# Substitutions in a minibinder against a Chloroflexota copper chaperone

The target was a copper chaperone from Chloroflexota, or possibly one domain of it.

Target sequence: MRTVRFQVADMHCAACVMRLEGLEDELEGVERVEASYHRQQMEVTFDEARLPLEAITAAAAKMGYPIQLIE

Starting binder sequence: SEEEIMERIRFFKRKFARMRRKMEEYKKMDDEESRQLFKLYEKYDRIIEKLFRKLEIAPRKEKEKILDELERVFEKFVDERERVKEAFRSR

Predicted structure:
Amino acid sequence: MRTVRFQVADMHCAACVMRLEGLEDELEGVERVEASYHRQQMEVTFDEARLPLEAITAAAAKMGYPIQLIE
Amino acid sequence: SEEEIMERIRFFKRKFARMRRKMEEYKKMDDEESRQLFKLYEKYDRIIEKLFRKLEIAPRKEKEKILDELERVFEKFVDERERVKEAFRSR
């Protein structure tokens, strides 16, 4: 399991958080998504052997939320 | 539509199941933030469970109203969760 953080500039409210945390159900291999609209950040825990990082960014963008990896 | 209603029910049931899983994790932790999160999760667990019981027996038109209330309740939960986490972030 790997945990990464993303900047999510377009996430402004609880509804946005609920939608992005839905990645837990959309992507097989995602264990947990925790988002904060105050920080505009999303933390994703996933199985890197099953799911490439790029799948997470693509799925979020498809939902309307372009995201950027934070190191 | 009936399909749309069923999809919304599945969506909120998945969120409720994950919420209960997190609640059990916080129950086992021994810091003040975790205790406050557990109490918050426990409060919303009771509210959401009551709404699901109403949903099970409601006619189709009332199901949409209950699902709208579930959405508002989950959004309020996210707002309160945010406030608890922010209160402890600078400590």

All structures and outcomes here are predictions from a structural model, plausible but untested by experiment.

## 1. E71D+E75D

Both glutamates sat on binder helix 3, where E75 packed against target A14, A15 and M18, and E71 only grazed M18. The mutant ranked far worse than the starting design, which remained the current lead. It could not be placed reliably on the target. Aspartate keeps the charge but is one methylene shorter, so it may have offered this nonpolar patch too little hydrocarbon.

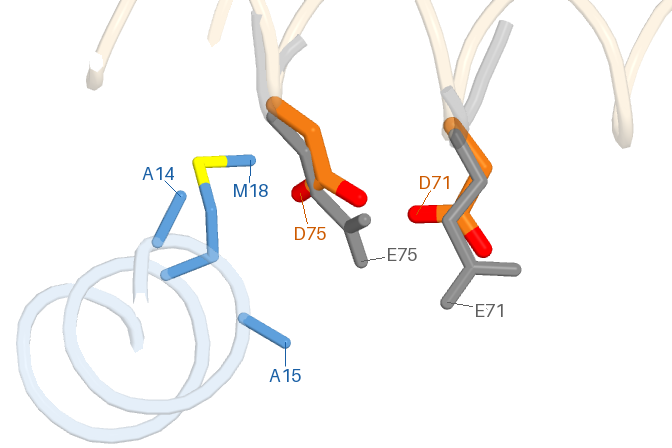
E71D+E75D near target A14, A15 and M18, with old side chains gray, new ones orange and target residues blue. These views use one predicted model apiece and draw its polar contacts as dashes; the text follows the consensus of the predictions, so the two can differ.

## 2. R21Q+R89Q

Binder R21, on helix 1, had no persistent target contact, while R89, at the end of helix 3, lay against target R39 despite their like charges. The ranking was essentially unchanged, and neither substitution was kept. Q89 hydrogen-bonded to R39 and Q21 stayed clear of the target. Removing the repulsion brought no evident benefit in this pairing.

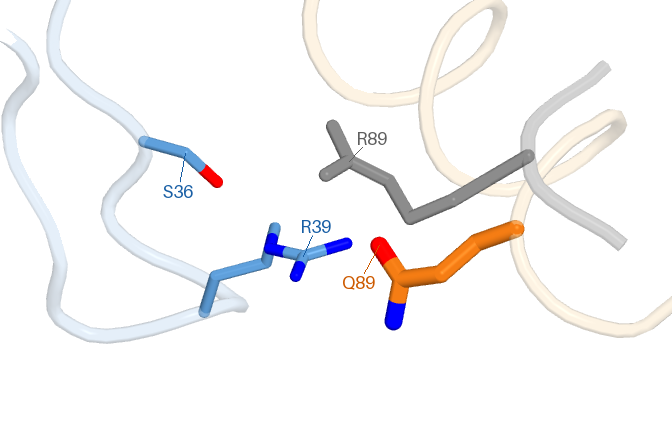
R89Q beside target S36 and R39.

## 3. V78F+E82S

On binder helix 3, V78 packed against target A14 and V17. One turn along, E82 lay across target S36, Y37 and H38, hydrogen-bonding to S36 and the H38 backbone. This pair ranked worse and was dropped. F78 traded A14 for M18, while S82 scarcely reached Y37 and H38. Either a ring too bulky for the valine's site or a serine too short for the loop could have been responsible.

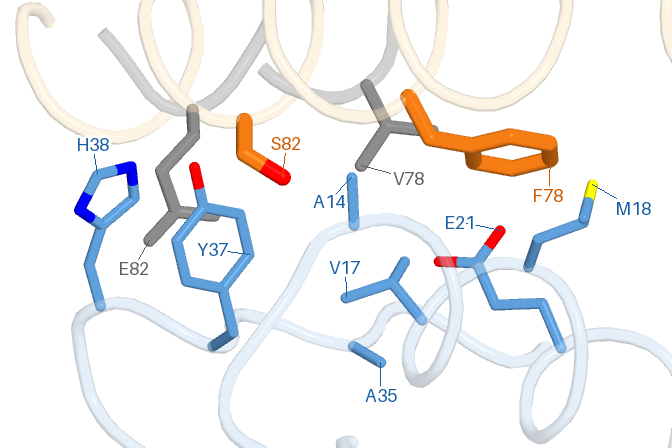
V78F+E82S among target A14, V17, M18, Y37 and H38.

## 4. K39R+R89A

Binder K39, on helix 2, made no lasting contact with the target, and binder R89 rested against target R39. The mutant ranked about level with the current lead and did not replace it. The new arginine also stayed off the target, and A89 only brushed target R39. As with glutamine, a neutral residue at 89 seemed to do about as well as arginine.

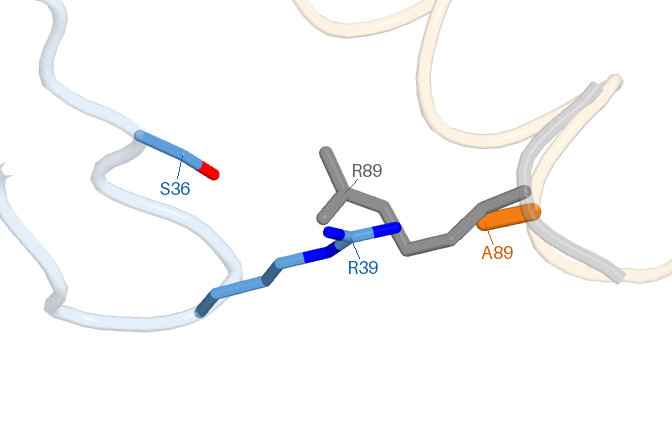
R89A near target S36 and R39.

## 5. F12Y+E82V

Binder F12, on helix 1, skimmed target M18, while E82 held S36 through H38. The result ranked worse, leaving the current lead in place. Y12 made no stable contact, and binder F74 came away from M18. V82 still packed on S36, Y37 and H38 but could not hydrogen-bond, hinting that covering this stretch was not enough.

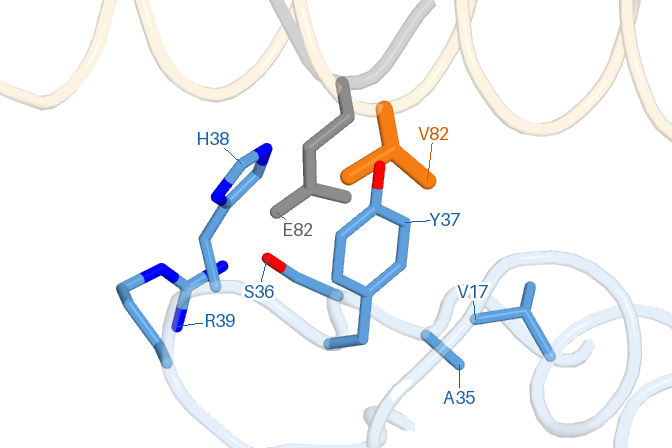
E82V against target S36, Y37 and H38.

## 6. F74I+E82D

F74, on binder helix 3, packed against target M18, and E82 bonded to both S36 and the H38 backbone. Again the mutant ranked worse and was set aside. I74 still met M18. D82 hydrogen-bonded to S36 and H38 but lost the backbone bond and the packing on Y37 and H38. Glutamate's reach probably mattered as well as its charge, although losing the aromatic ring at 74 may have contributed.

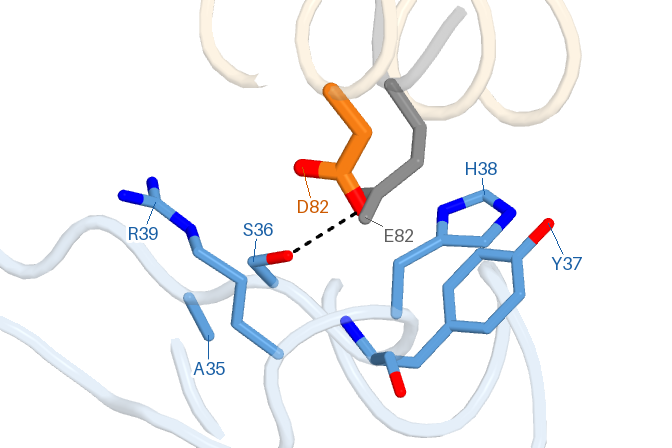
E82D beside target S36, Y37 and H38.

## 7. R21H+E82T

Binder R21 had no regular partner on the target, whereas E82 spanned S36 through H38. The current lead held, as this mutant ranked worse. H21 remained out of contact, and T82 kept only the packing on H38. That made the short threonine, stripped of glutamate's hydrogen bonds, the likelier cause.

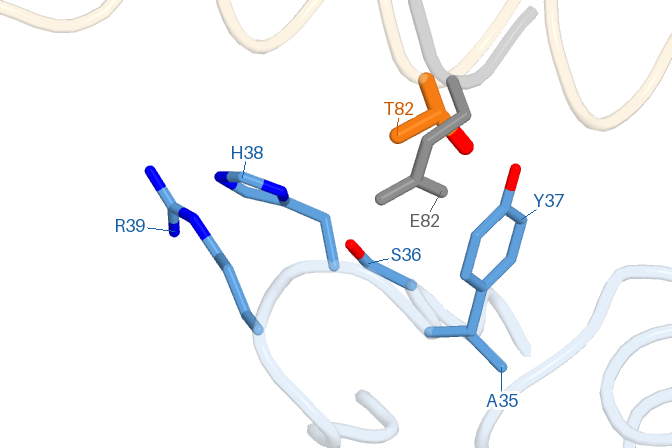
E82T near target S36, Y37 and H38.

## 8. K85R+E86D

Toward the end of binder helix 3, K85 formed a salt bridge with target E34, and E86 packed against and hydrogen-bonded to target H38. This mutant ranked better and became the current lead. R85 kept the salt bridge and added a hydrogen bond to the backbone of target A35. D86 retained the bond to H38, and binder E82 gained one to the Y37 backbone. Arginine's broad guanidinium plausibly suited a strand presenting both a carboxylate and backbone partners, though neither substitution was tried alone.

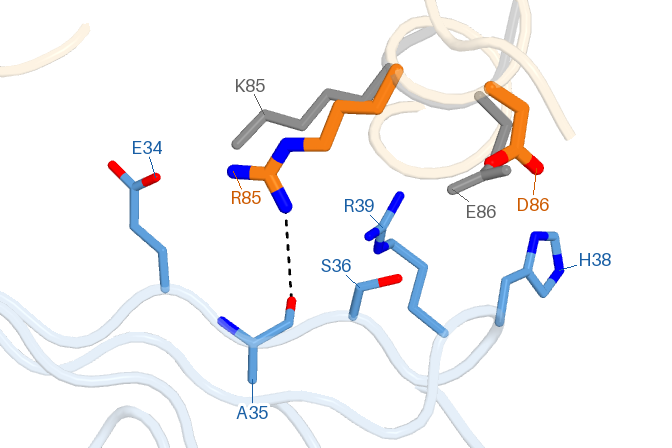
K85R+E86D alongside target E34, A35, S36 and H38.

## 9. A17G+F38A

Neither binder A17, on helix 1, nor binder F38, on helix 2, touched the target consistently. The mutant ranked better, and both substitutions joined K85R+E86D in the current lead. G17 and A38 were no more involved with the target, so the contacts did not explain the gain. A shift in how the binder's helices packed was one possibility.

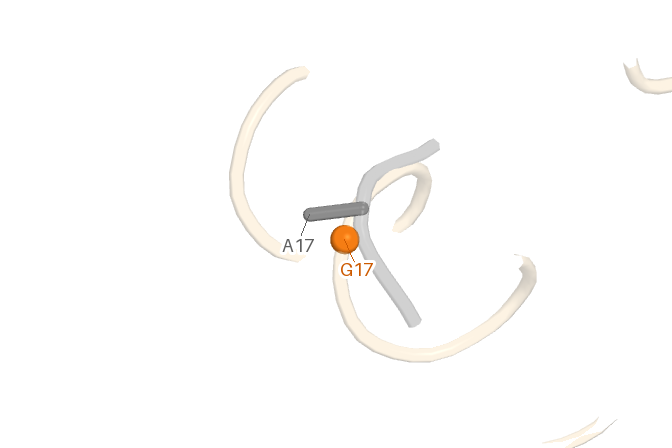
A17G in the binder, with no target residue near enough to draw.

## 10. E25Q+E82H

In the current lead, binder E25 on helix 1 formed a salt bridge with target R32, and E82 bonded to S36 and the backbones of Y37 and H38. Replacing both ranked far worse, and the mutant was discarded. No dependable binding pose emerged. Removing a carboxylate from each contacting helix may have loosened two anchors at once.

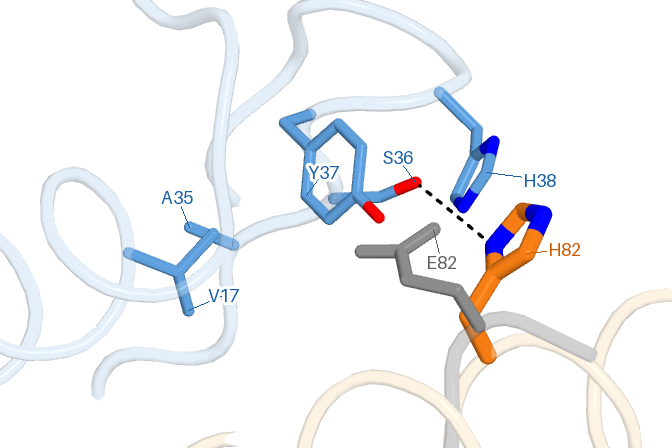
E82H near target S36, Y37 and H38.

## 11. R81E+E82K

Binder R81, on helix 3, paired with target E21, next to E82 on the S36 to H38 stretch. The double charge reversal ranked far worse and was not kept. Its position on the target was uncertain. Presumably E81 would repel E21, while lysine could not accept the hydrogen bonds that glutamate had.

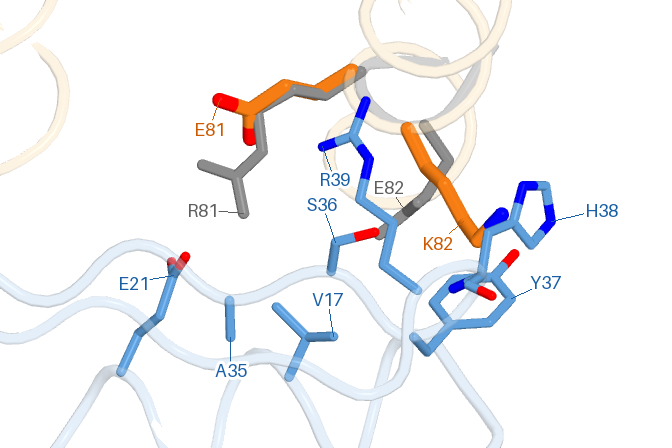
R81E+E82K laid onto the earlier design's pose, near target E21, S36, Y37 and H38.

## 12. E82R+R85K

Binder E82 gripped target S36 through H38, and R85 engaged target E34 and the A35 backbone. This mutant also ranked far worse, so the current lead stood. The model settled on no convincing complex. Lysine at 85 had been compatible with the starting interface, which cast more suspicion on R82, a bulky cation close to target R39.

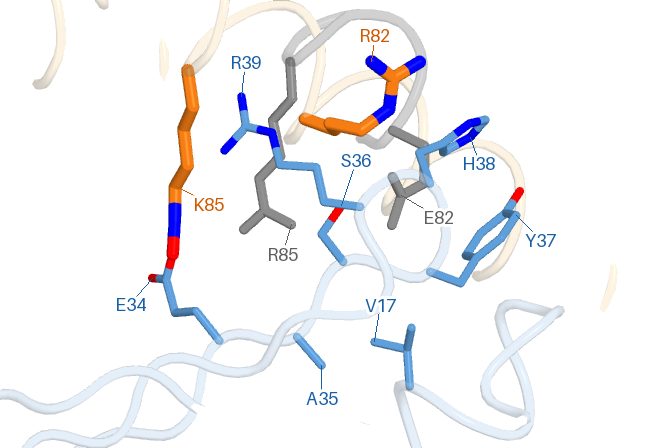
E82R+R85K near target E34, A35, S36, H38 and R39.

## 13. E75M+E82L

Binder E75 now packed on target A14 and M18, while E82 kept its hydrogen bonds around S36. The mutant ranked worse and was left behind. M75 covered A14, A15 and M18, and L82 packed on S36 through H38 without hydrogen bonds. Binder K22 also lost its salt bridges to target E21 and E24. The added hydrocarbon apparently did not make up for the missing polar contacts.

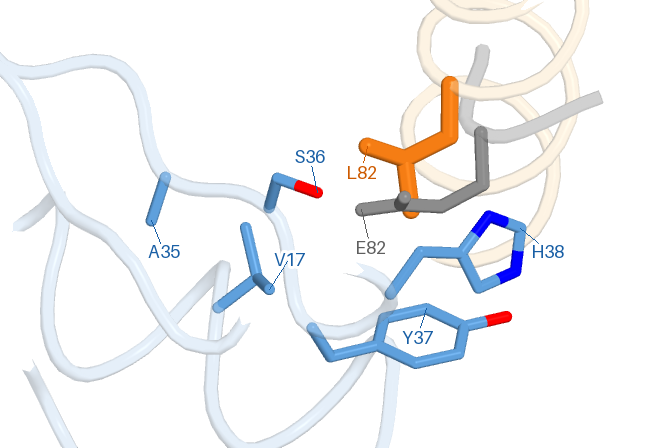
E82L against target S36, Y37 and H38.

## 14. K15R+E82A

On binder helix 1, K15 packed against target M18 and hydrogen-bonded to its backbone; E82 lay along S36 through H38. The pair ranked far worse and went no further. R15 gained a salt bridge with target E21 but lost the backbone bond, and A82 hardly met H38. Binder R18, K22 and E25 also lost polar contacts, suggesting a disturbance along helix 1 as well as at the loop.

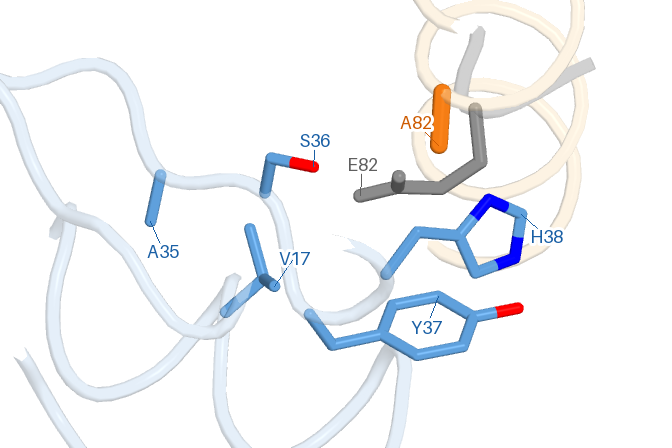
E82A near target S36, Y37 and H38.

## 15. E71M+R89E

Binder E71 had no consistent target contact in the current lead, and R89 still faced the like charge of target R39. This mutant ranked better and took over as the current lead. M71 packed on target M18, which binder E75 no longer touched, and E89 formed a salt bridge with R39. Methionine probably suited the nonpolar patch, while glutamate turned repulsion into attraction, something the neutral residues at 89 could not do. Their separate shares remained unknown.

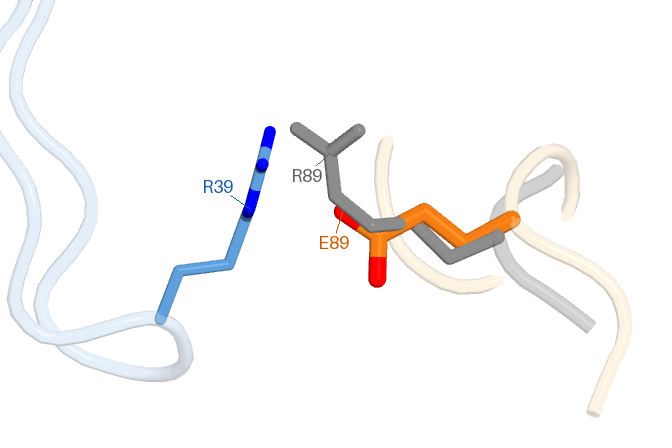
R89E beside target R39.

## 16. M71E+E82V

Binder M71 rested on target M18, and E82 bonded to S36 and the Y37 backbone. The mutant ranked far worse, and the current lead was retained. E71 only grazed M18, and V82 again packed without hydrogen bonds. Binder K22 and R85 lost their bonds to the backbones of target V33 and A35. The drop was consistent with a useful role for M71, but valine at 82 had already appeared in a poorer mutant.

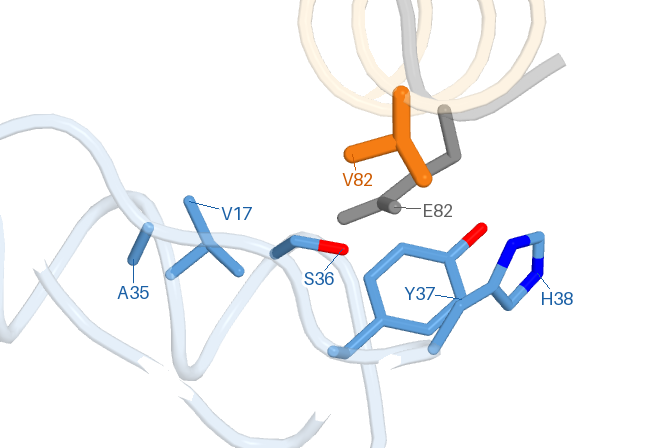
E82V beside target S36, Y37 and H38.

## The final design

The best design came from mutant 15 and carried A17G+F38A+E71M+K85R+E86D+R89E. It ranked far better than the start, with a confidently predicted interface.

Final binder sequence: SEEEIMERIRFFKRKFGRMRRKMEEYKKMDDEESRQLAKLYEKYDRIIEKLFRKLEIAPRKEKEKILDELMRVFEKFVDERERVRDAFESR

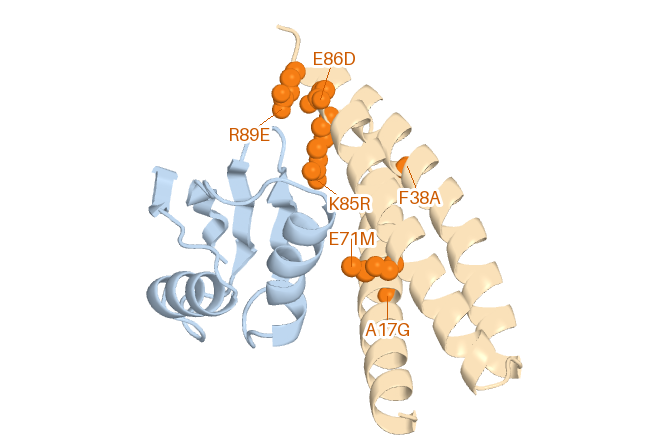
The whole final complex, with the target pale blue, the binder pale orange and side chains that differ from the start as orange spheres.

## What this target wants from a binder

Above all, the predictions favored glutamate at binder position 82, long enough to lie along target S36 through H38 and able to accept hydrogen bonds there. Every mutant that replaced it ranked worse, whether with a shorter, nonpolar, aromatic or positive residue, although each also carried a second substitution.

Over target A14, V17 and M18, the predictions favored hydrocarbon from binder M71, F74, V78 and the stem of E75. Mutants with aspartates at 71 and 75, isoleucine at 74 or phenylalanine at 78 fared worse, though none of these was isolated.

Elsewhere they favored complementary charges and hydrogen bonds. On helix 3, binder R81 met target E21, R85 met E34 and the A35 backbone, D79 met Y37, D86 met H38 and E89 met R39. On helix 1, binder K15 bonded to the target M18 backbone, R18 and K22 served the acidic patch of target E21, E24 and D25, and binder E25 and Y26 engaged target R32. Many of these were never varied, so their importance was inferred from the modelled contacts. The predictions argued against placing like charges opposite each other, and especially against giving up hydrogen bonds at the S36 to H38 stretch for packing alone.